A glutamate on a helix of the target, a DUF6303 family protein from Streptomyces niveus, sits where both chains of this antibody Fv converge. Nothing here is measured in the lab: structures and effects alike are computed predictions.

Target: MNQSTAPTEFRAQMTQTRNGRYWEIYVVLDGVPHWPDVQLPASAGIPTVAARTAALRELGYAPKAAHGRWDWIEFNTISDGVDLTALVIVVPLDSPREAAR

Starting Fv: VH: DVQLQESGPSLVKPSQTLSLTCSVTGDSIEYRRWSWIRKFPGNRLEYMGYVFFYGRTSYNPSLKSRISITRDTSKNQYYLDLNSVTTEDTATYYCANFIKGYWGQGTLVTVSA VL: DIVLTQSPATLSVTPGNSVSLSCRASQSVDQFLHWYQQKSHESPRLLIKYASVLLSGIPSRFRGRGRGTRFRLSINSVETEDFGMYFCQQTFQLPYTFGGGTKLEIK

The predicted pose of the binder on its target:
């Protein structure tokens, strides 16, 4: 089925890499084999909201809300650890101007 | 391996449009940001802008009225058009992807009467 | 625009000695500061991302540190292949900007 418009919103996520050395920030693109991502050093602590916003800009996106809140989801791991993922809704930078309509 | 290669004229007259092509092999241009950068005589580097998913663009405000970056995903190429050039636009022009650190070899464009 | 000021402009060193290059930002760029090397007739080569992350294939004698407005690139035991230009770049805020460069040359 043809879409008449491109998607305007995307889900971005931040999670720690398996080796614990990085916070990986990526944008989920359905049907795309390789999602845009960056890895920030975990040694600098959990990235601040400003740092996450800068990383999203590197990927071509911005949080949809001006005061974008990240939602954290946590799960227990099999090894009795905790997996943490932060989520935010993003839009492409320079959101499309309305066509002459 | 990903490779970027700039192509286009090496000499452009003042007031004309400078037009360059970046050809990308080894990766699709569709879902990543692809940038143009220039290096002036004297080693000053300037970020010019990028083209992105669905053809979206962002330009350095210093160039906004003169610059256009476009792409053709079927050819896996993206393009720079810089209007109304002057001798101050003489530079080596690079195409690049900053996140992965991919750069073309650069092409010198001289703007001269 | 965020201005990046690199110092010194030129650094003369005898191979085997160690050096440190500075990059200062006019406002905070957090850790979004990257280092490039550019040798004569070559394209810029990314050495370090996010102030301290050494890219694969880059020798361990290169080290980066800093956050906010002050950053340093260190090269332990400089080798002849290390001579050339070094640039810092910030990607914290558009437009992205580069420093003016430091030329590393043989003493």
């Amino acid at each position: 089925m043809n879409q008449s418009t491109a998607p305007t919103e995307f889900r971005a996520q931040m999670t720690q890499t398996r080796n614990g050395r990085y916070w990986e920030i990526y944008v989920v693109l359905d049907g795309v084999p390789h999602w845009p991502d960056v890895q920030l050093p975990a040694s600098a602590g959990i990235p601040t909201v400003a740092a996450r916003t800068a990383a999203l800009r590197e990927l071509g996106y911005a949080p949809k809300a001006a005061h974008g809140r990240w939602d954290w989801i946590e799960f227990n791991t099999i090894s009795d650890g905790v997996d943490l993922t932060a989520l935010v809704i993003v839009v492409p930078l320079d959101s499309p101007r309305e066509a002459a309509r | 391996d990903v490779q970027l290669q700039e192509s286009g004229p090496s000499l452009v007259k003042p007031s004309q449009t400078l037009s360059l092509t970046c050809s990308v092999t080894g990766d699709s241009i569709e879902y990543r940001r692809w940038s143009w950068i220039r290096k002036f005589p004297g080693n000053r580097l300037e970020y010019m802008g990028y083209v992105f998913f669905y053809g979206r663009t962002s330009y350095n405000p210093s160039l906004k009225s003169r610059i256009s970056i476009t792409r053709d995903t079927s050819k896996n190429q993206y393009y720079l058009d810089l209007n109304s050039v002057t001798t101050e636009d003489t530079a080596t022009y690079y195409c690049a992807n900053f996140i992965k650190g991919y750069w073309g070899q650069g092409t010198l464009v001289t703007v001269s009467a | 625009d965020i201005v990046l000021t690199q110092s010194p402009a030129t650094l003369s060193v005898t191979p085997g000695n160690s050096v440190s290059l500075s990059c200062r930002a006019s406002q905070s760029v957090d850790q979004f500061l990257h280092w490039y090397q550019q040798k004569s007739h070559e394209s810029p080569r990314l050495l370090i991302k996010y102030a301290s992350v050494l890219l694969s294939g880059i020798p361990s004698r290169f080290r980066g540190r800093g956050r906010g407005t002050r950053f340093r690139l260190s090269i332990n035991s400089v080798e002849t292949e290390d001579f050339g230009m070094y640039f810092c770049q910030q990607t914290f805020q558009l437009p992205y900007t580069f420093g003016g460069g430091t030329k590393l040359e043989i003493k």

Binder residues are tagged HC (heavy chain) or LC (light chain), and untagged ones are the target's. Numbering is sequential along each chain. The glutamate is Glu58, which hydrogen-bonds to LC Tyr50 and LC Thr91, while LC Phe32 lies against its helix. HC CDR2 reaches toward Phe10, Tyr61 and Pro92.

With aspartate in place of LC Gln93, predicted affinity turns out higher. The glutamine in CDR3 has no steady partner, whereas the carboxylate forms a salt bridge with Arg57, the likely source of the gain. This mutant becomes the current lead.

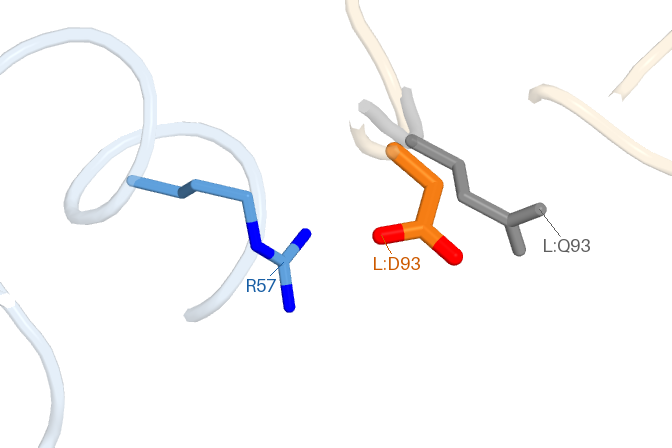
Aspartate in place of LC Gln93 beside Arg57, with the old side chain gray, the new one orange and target residues blue. Each close-up shows one of several predicted models, with close polar atoms joined by dashes; only those that persist from model to model count as bonds in the text.

Per the model, asparagine in place of HC Phe52 with histidine in place of HC Tyr54 probably boosts affinity. The asparagine gives up packing on Leu59, Gly60 and Tyr61. The histidine, however, trades a contact with Ala6 for a seat against Phe10, Tyr61 and Pro92, hydrogen-bonding to Tyr61. Their separate shares are unknown, and both are kept.

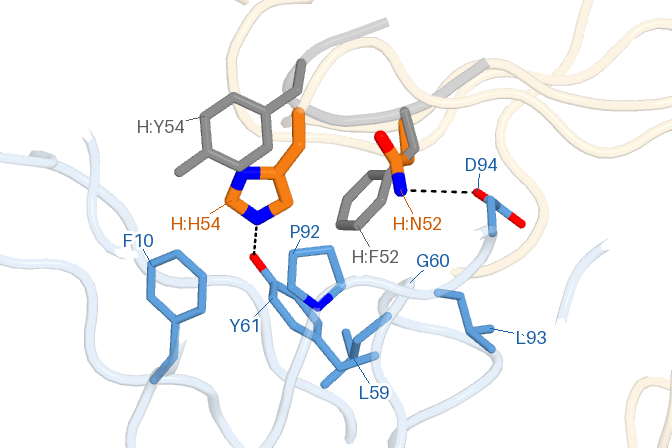
Asparagine at HC 52 and histidine at HC 54, with Phe10, Gly60, Tyr61 and Pro92.

In the mutant with tyrosine in place of HC Arg56 and serine in place of LC Thr91, the modelled hold is stronger. The tyrosine keeps the arginine's contact with Pro92 and adds Ser95, while the serine preserves the hydroxyl bond to Glu58. Broader packing may explain it, and both changes carry forward.

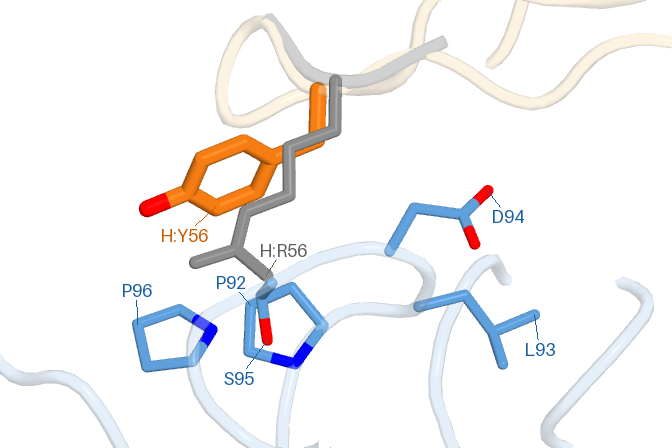
Tyrosine at HC 56, near Pro92, Asp94 and Ser95.

With glycine in place of LC Phe92 and methionine in place of LC Tyr96, predicted affinity falls sharply from the current lead's. No reliable complex emerges. LC Phe92 normally covers Ala50 and Ala54, which glycine cannot do, whereas LC Tyr96 only grazes Arg57 and Glu58.

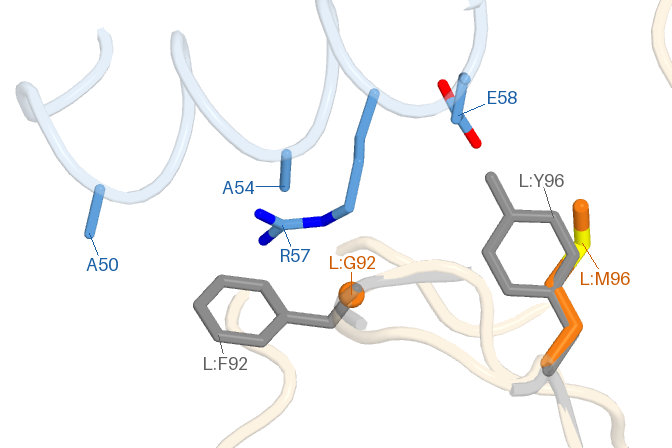
Glycine at LC 92 and methionine at LC 96, overlaid on the earlier pose near Ala50, Ala54, Arg57 and Glu58.

Isoleucine in place of LC Tyr50 plus leucine in place of LC Asp93 is flagged as a large drop in computed affinity. The binding mode becomes uncertain. The tyrosine lies on Leu40 and Pro41 and bonds to Glu58, and the aspartate pairs with Arg57; aliphatic side chains can supply neither polar link.

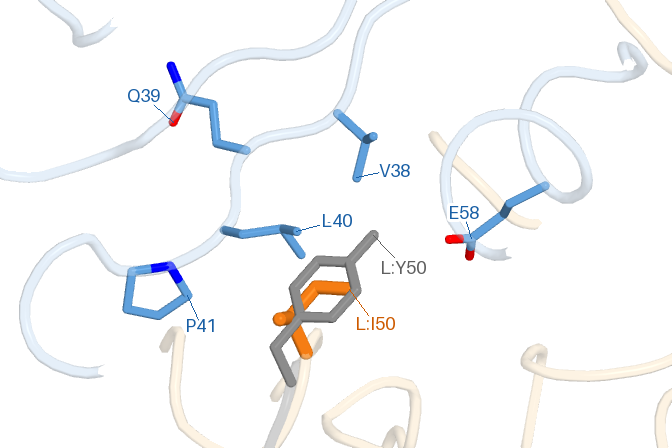
Isoleucine at LC 50, with Leu40, Pro41 and Glu58.

Following tyrosine in place of HC Thr57 and glutamate in place of LC Asp93, expected affinity comes out lower. The tyrosine exchanges a glancing contact with Asp94 for a backbone-to-backbone bond with Ser95. The glutamate keeps the charge but loses the salt bridge to Arg57, suggesting that length matters too.

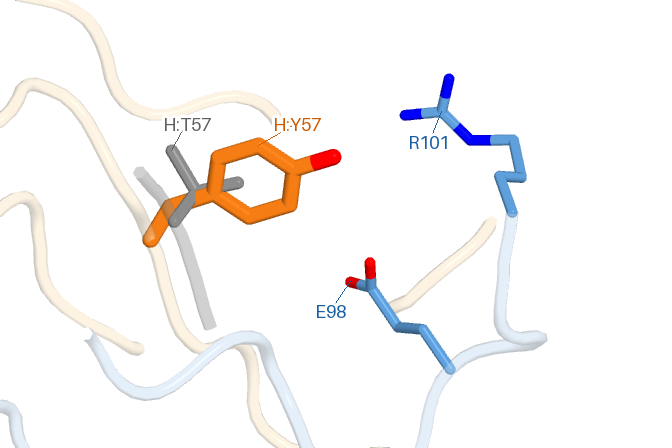
Tyrosine at HC 57, with Glu98 and Arg101.

The model suggests that leucine in place of LC Phe92 with methionine in place of LC Leu94 greatly lowers affinity. The mutant cannot be placed with confidence. Both changes stay hydrophobic, so the flat ring on Ala50 and Ala54, or the branched side chain on Arg57, may matter for its shape.

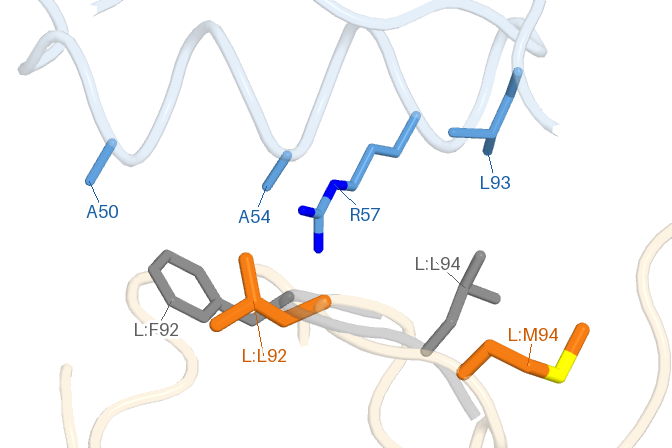
Leucine at LC 92 and methionine at LC 94, with Ala50, Ala54 and Arg57.

With tryptophan in place of HC His54 and arginine in place of LC Phe32, the predicted grip is much weaker. No dependable pose is found. Arginine brings charge to the ring's largely nonpolar bed of Leu40, Ala51, Ala54 and Ala55, and tryptophan may overfill the histidine's niche by Tyr61.

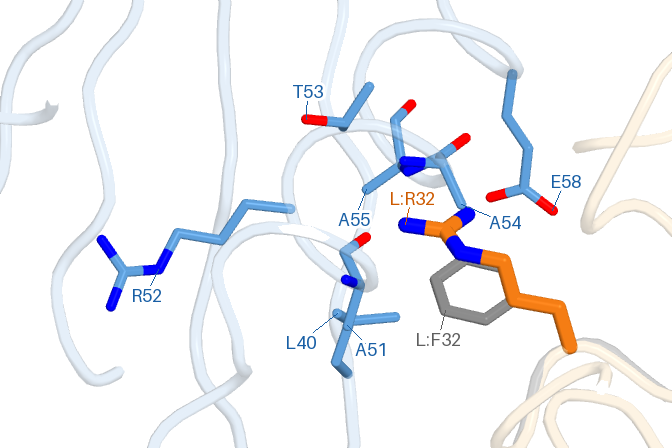
Arginine at LC 32, overlaid on the earlier pose near Leu40, Ala51, Ala54 and Ala55.

After proline in place of HC Arg33 and glutamine in place of HC Phe53, computed affinity decreases steeply against the current lead. Again the docking is unsettled. Proline cannot reproduce the arginine's bonds to the backbone of Arg57 and Glu58, and glutamine removes the ring that rests on Leu29.

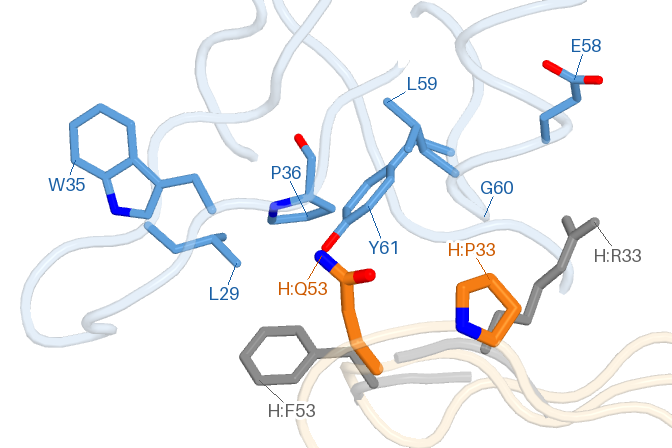
Proline at HC 33 and glutamine at HC 53, overlaid on the earlier pose near Leu29, Glu58 and Leu59.

For tyrosine in place of HC His54 and methionine in place of LC Leu55, the prediction reads much weaker binding. The tyrosine lies toward Ala6, Pro7 and Phe10, abandoning Pro92 and the bond to Tyr61, and a few contacts elsewhere slip. Neither residue at LC 55 steadily touches the target, so losing the histidine is the likelier cause.

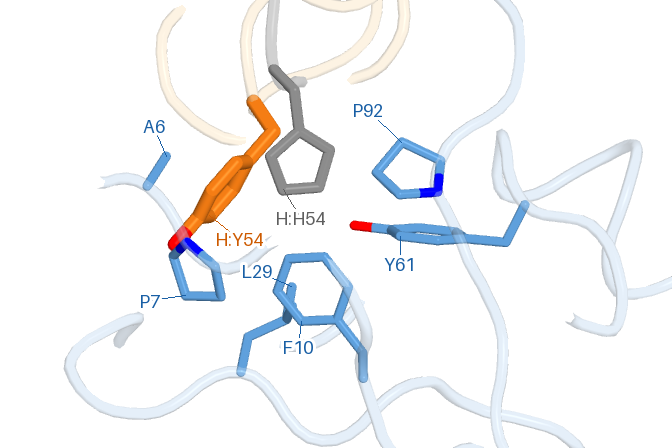
Tyrosine at HC 54, with Ala6, Pro7, Phe10, Tyr61 and Pro92.

With isoleucine in place of LC Phe92 and threonine in place of LC Asp93, modelled affinity ends up lower. Isoleucine only brushes Ala54, where the ring covers both it and Ala50. Arg57 loses its salt bridge, its bond to the LC 92 backbone and its packing against LC Leu94.

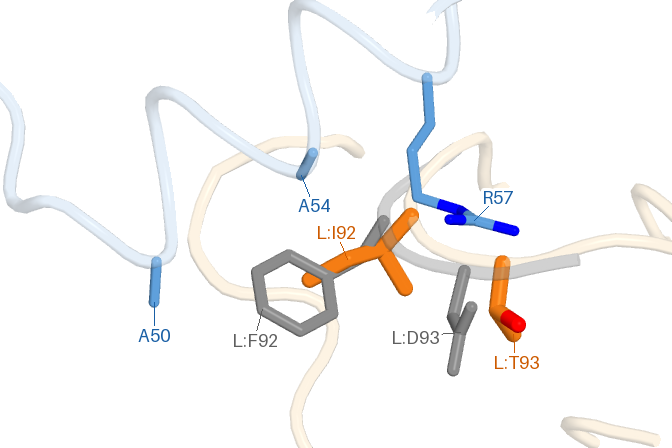
Isoleucine at LC 92 and threonine at LC 93, with Ala50, Ala54 and Arg57.

According to the model, valine in place of HC Arg33 with glutamate in place of LC Ser52 probably raises affinity. Valine forgoes the bonds to the target's backbone and packs on Leu59, while nearby HC Asn52 gains a bond to the Gly60 backbone. The glutamate packs on Pro41, which serine hardly reaches, and hydrogen-bonds to Ser43. Either could be responsible, and the pair joins the current lead.

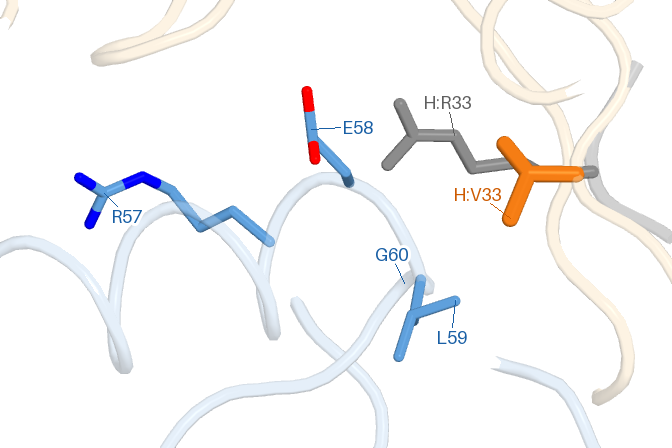
Valine at HC 33, with Arg57, Glu58, Leu59 and Gly60.

In the mutant with threonine in place of both HC Val33 and LC Asp93, the computed hold is weaker. Threonine matches valine in size but is more polar, and only skims Leu59. The Arg57 salt bridge also goes, and a new bond from HC Tyr50 to that residue's backbone apparently does not compensate.

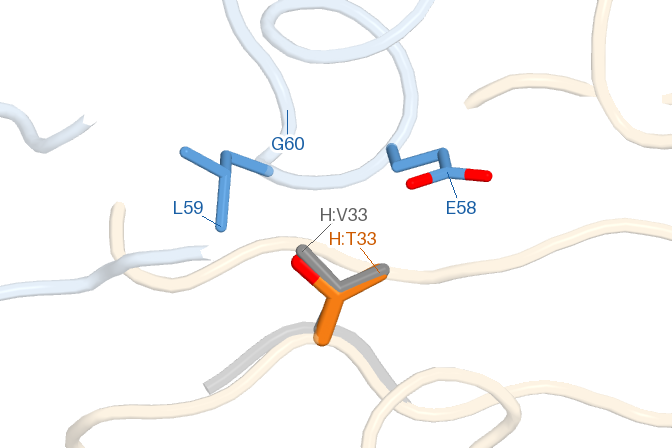
Threonine at HC 33, with Glu58, Leu59 and Gly60.

Given glutamine in place of HC Phe53 and leucine in place of HC Ile99, expected affinity drops far below the current lead's. There is no trustworthy pose to inspect. The changes disturb two hydrophobic contacts at once: the ring on Leu29 and Val32, and the CDR3 isoleucine on Val38, Glu58 and Leu59.

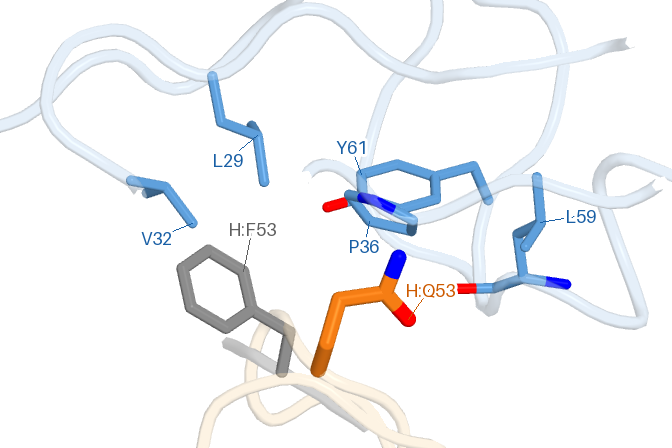
Glutamine at HC 53, overlaid on the earlier pose near Leu29 and Val32.

Glutamine in place of HC Phe53, on its own, registers as a large loss of predicted affinity. This one change is enough to leave the complex ill-defined, presumably because a polar amide is poor cover for Leu29 and Val32. It could account for both earlier mutants that carry it, so their other changes remain unjudged.

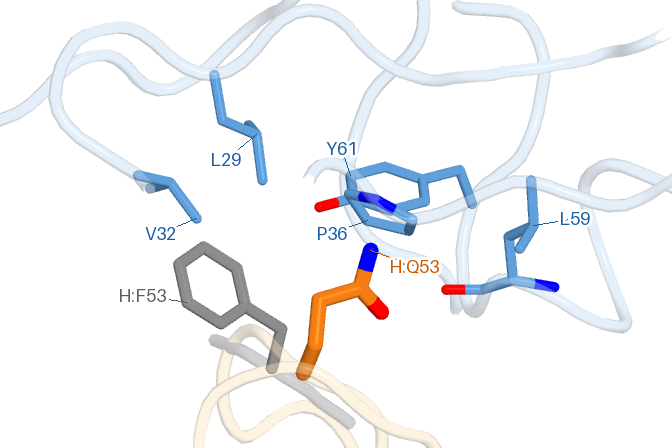
The single glutamine change at HC 53, overlaid on the earlier pose near Leu29, Val32 and Pro36.

With phenylalanine in place of LC Val53 and aspartate in place of LC Leu94, predicted affinity proves far lower. The larger ring keeps the valine's contact with Tyr22 but loses Pro41. The aspartate, despite its complementary charge, scarcely meets Arg57, where leucine packs against it.

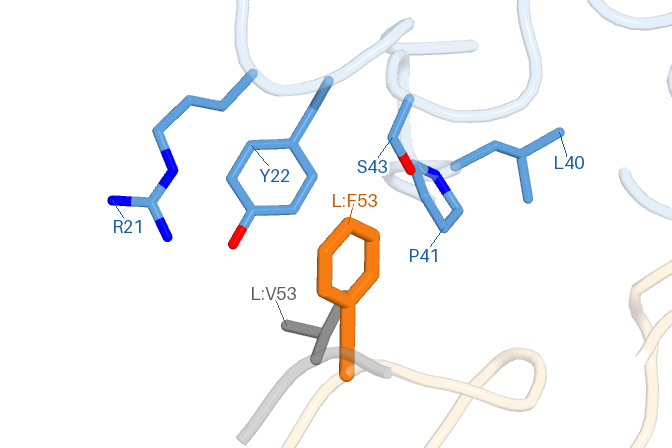
Phenylalanine at LC 53, with Tyr22, Leu40 and Pro41.

By the model's estimate, lysine in place of HC Thr57 with arginine in place of LC Tyr96 probably leaves affinity about the same. Lysine swaps a light touch on Asp94 for a backbone bond to Ser95, and arginine, like the tyrosine, only grazes Glu58. Both positions seem peripheral, and neither change is kept.

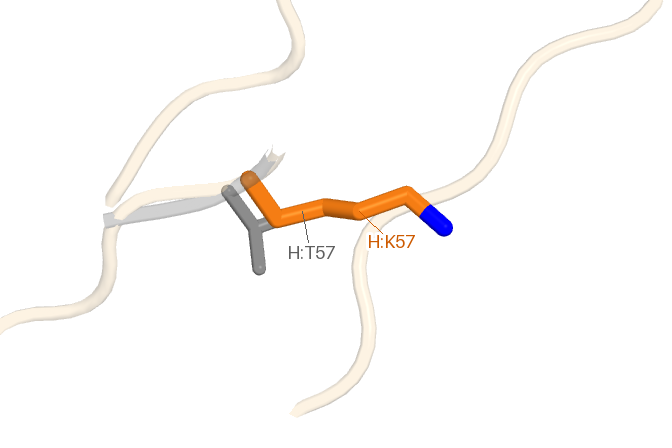
Lysine at HC 57, with no target residue near enough to draw.

With methionine in place of HC Asn52 and tyrosine in place of LC Phe32, the modelled grip is far weaker. No convincing pose remains. Methionine cannot make the amide's bond to the Gly60 backbone, and the added hydroxyl may fit badly among Leu40 and the helix alanines; the two effects cannot be separated.

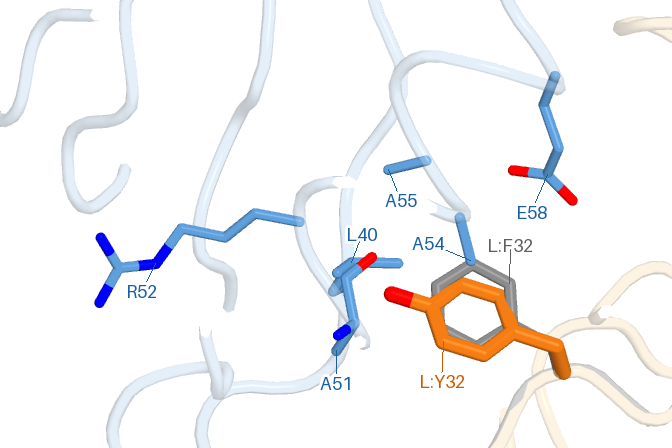
Tyrosine at LC 32, overlaid on the earlier pose near Leu40, Ala51, Ala54 and Ala55.

The best design overall carries HC Val33, HC Asn52, HC His54 and HC Tyr56 with LC Glu52, LC Ser91 and LC Asp93. It is predicted to bind far better than the starting Fv, with a confidently modelled interface.

Final Fv: VH: DVQLQESGPSLVKPSQTLSLTCSVTGDSIEYRVWSWIRKFPGNRLEYMGYVNFHGYTSYNPSLKSRISITRDTSKNQYYLDLNSVTTEDTATYYCANFIKGYWGQGTLVTVSA VL: DIVLTQSPATLSVTPGNSVSLSCRASQSVDQFLHWYQQKSHESPRLLIKYAEVLLSGIPSRFRGRGRGTRFRLSINSVETEDFGMYFCQQSFDLPYTFGGGTKLEIK

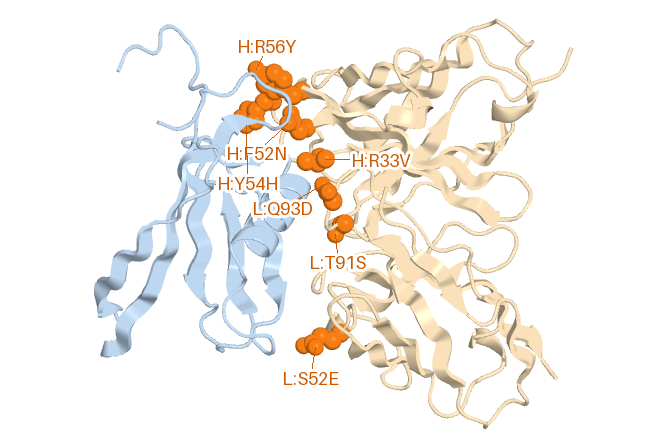
The final complex, target pale blue and binder pale orange, with side chains that differ from the start as orange spheres.

On the target's helix, the predictions favor phenylalanines at LC 32 and LC 92 over the alanines, and hydroxyls from LC Tyr50 and LC Ser91 for Glu58. Arg57 is best served by a short acid at LC 93 with leucine beside it at LC 94. Around Pro41, they favor a compact LC Val53 and a glutamate at LC 52 that reaches Ser43.

On the heavy-chain side, they favor HC Phe53 over Leu29 and Val32, branched nonpolar residues at HC 33 and HC 99 against Leu59, and HC Asn52 for the Gly60 backbone. Histidine at HC 54 suits Tyr61, and tyrosine at HC 56 suits Pro92.

They argue against polar groups on the nonpolar patches, aliphatic substitutes for the contacting rings, larger rings at HC 54 or LC 53, and lengthening or neutralizing LC Asp93. Most of these preferences rest on paired changes; only those for LC Asp93 over glutamine and HC Phe53 over glutamine are tested alone.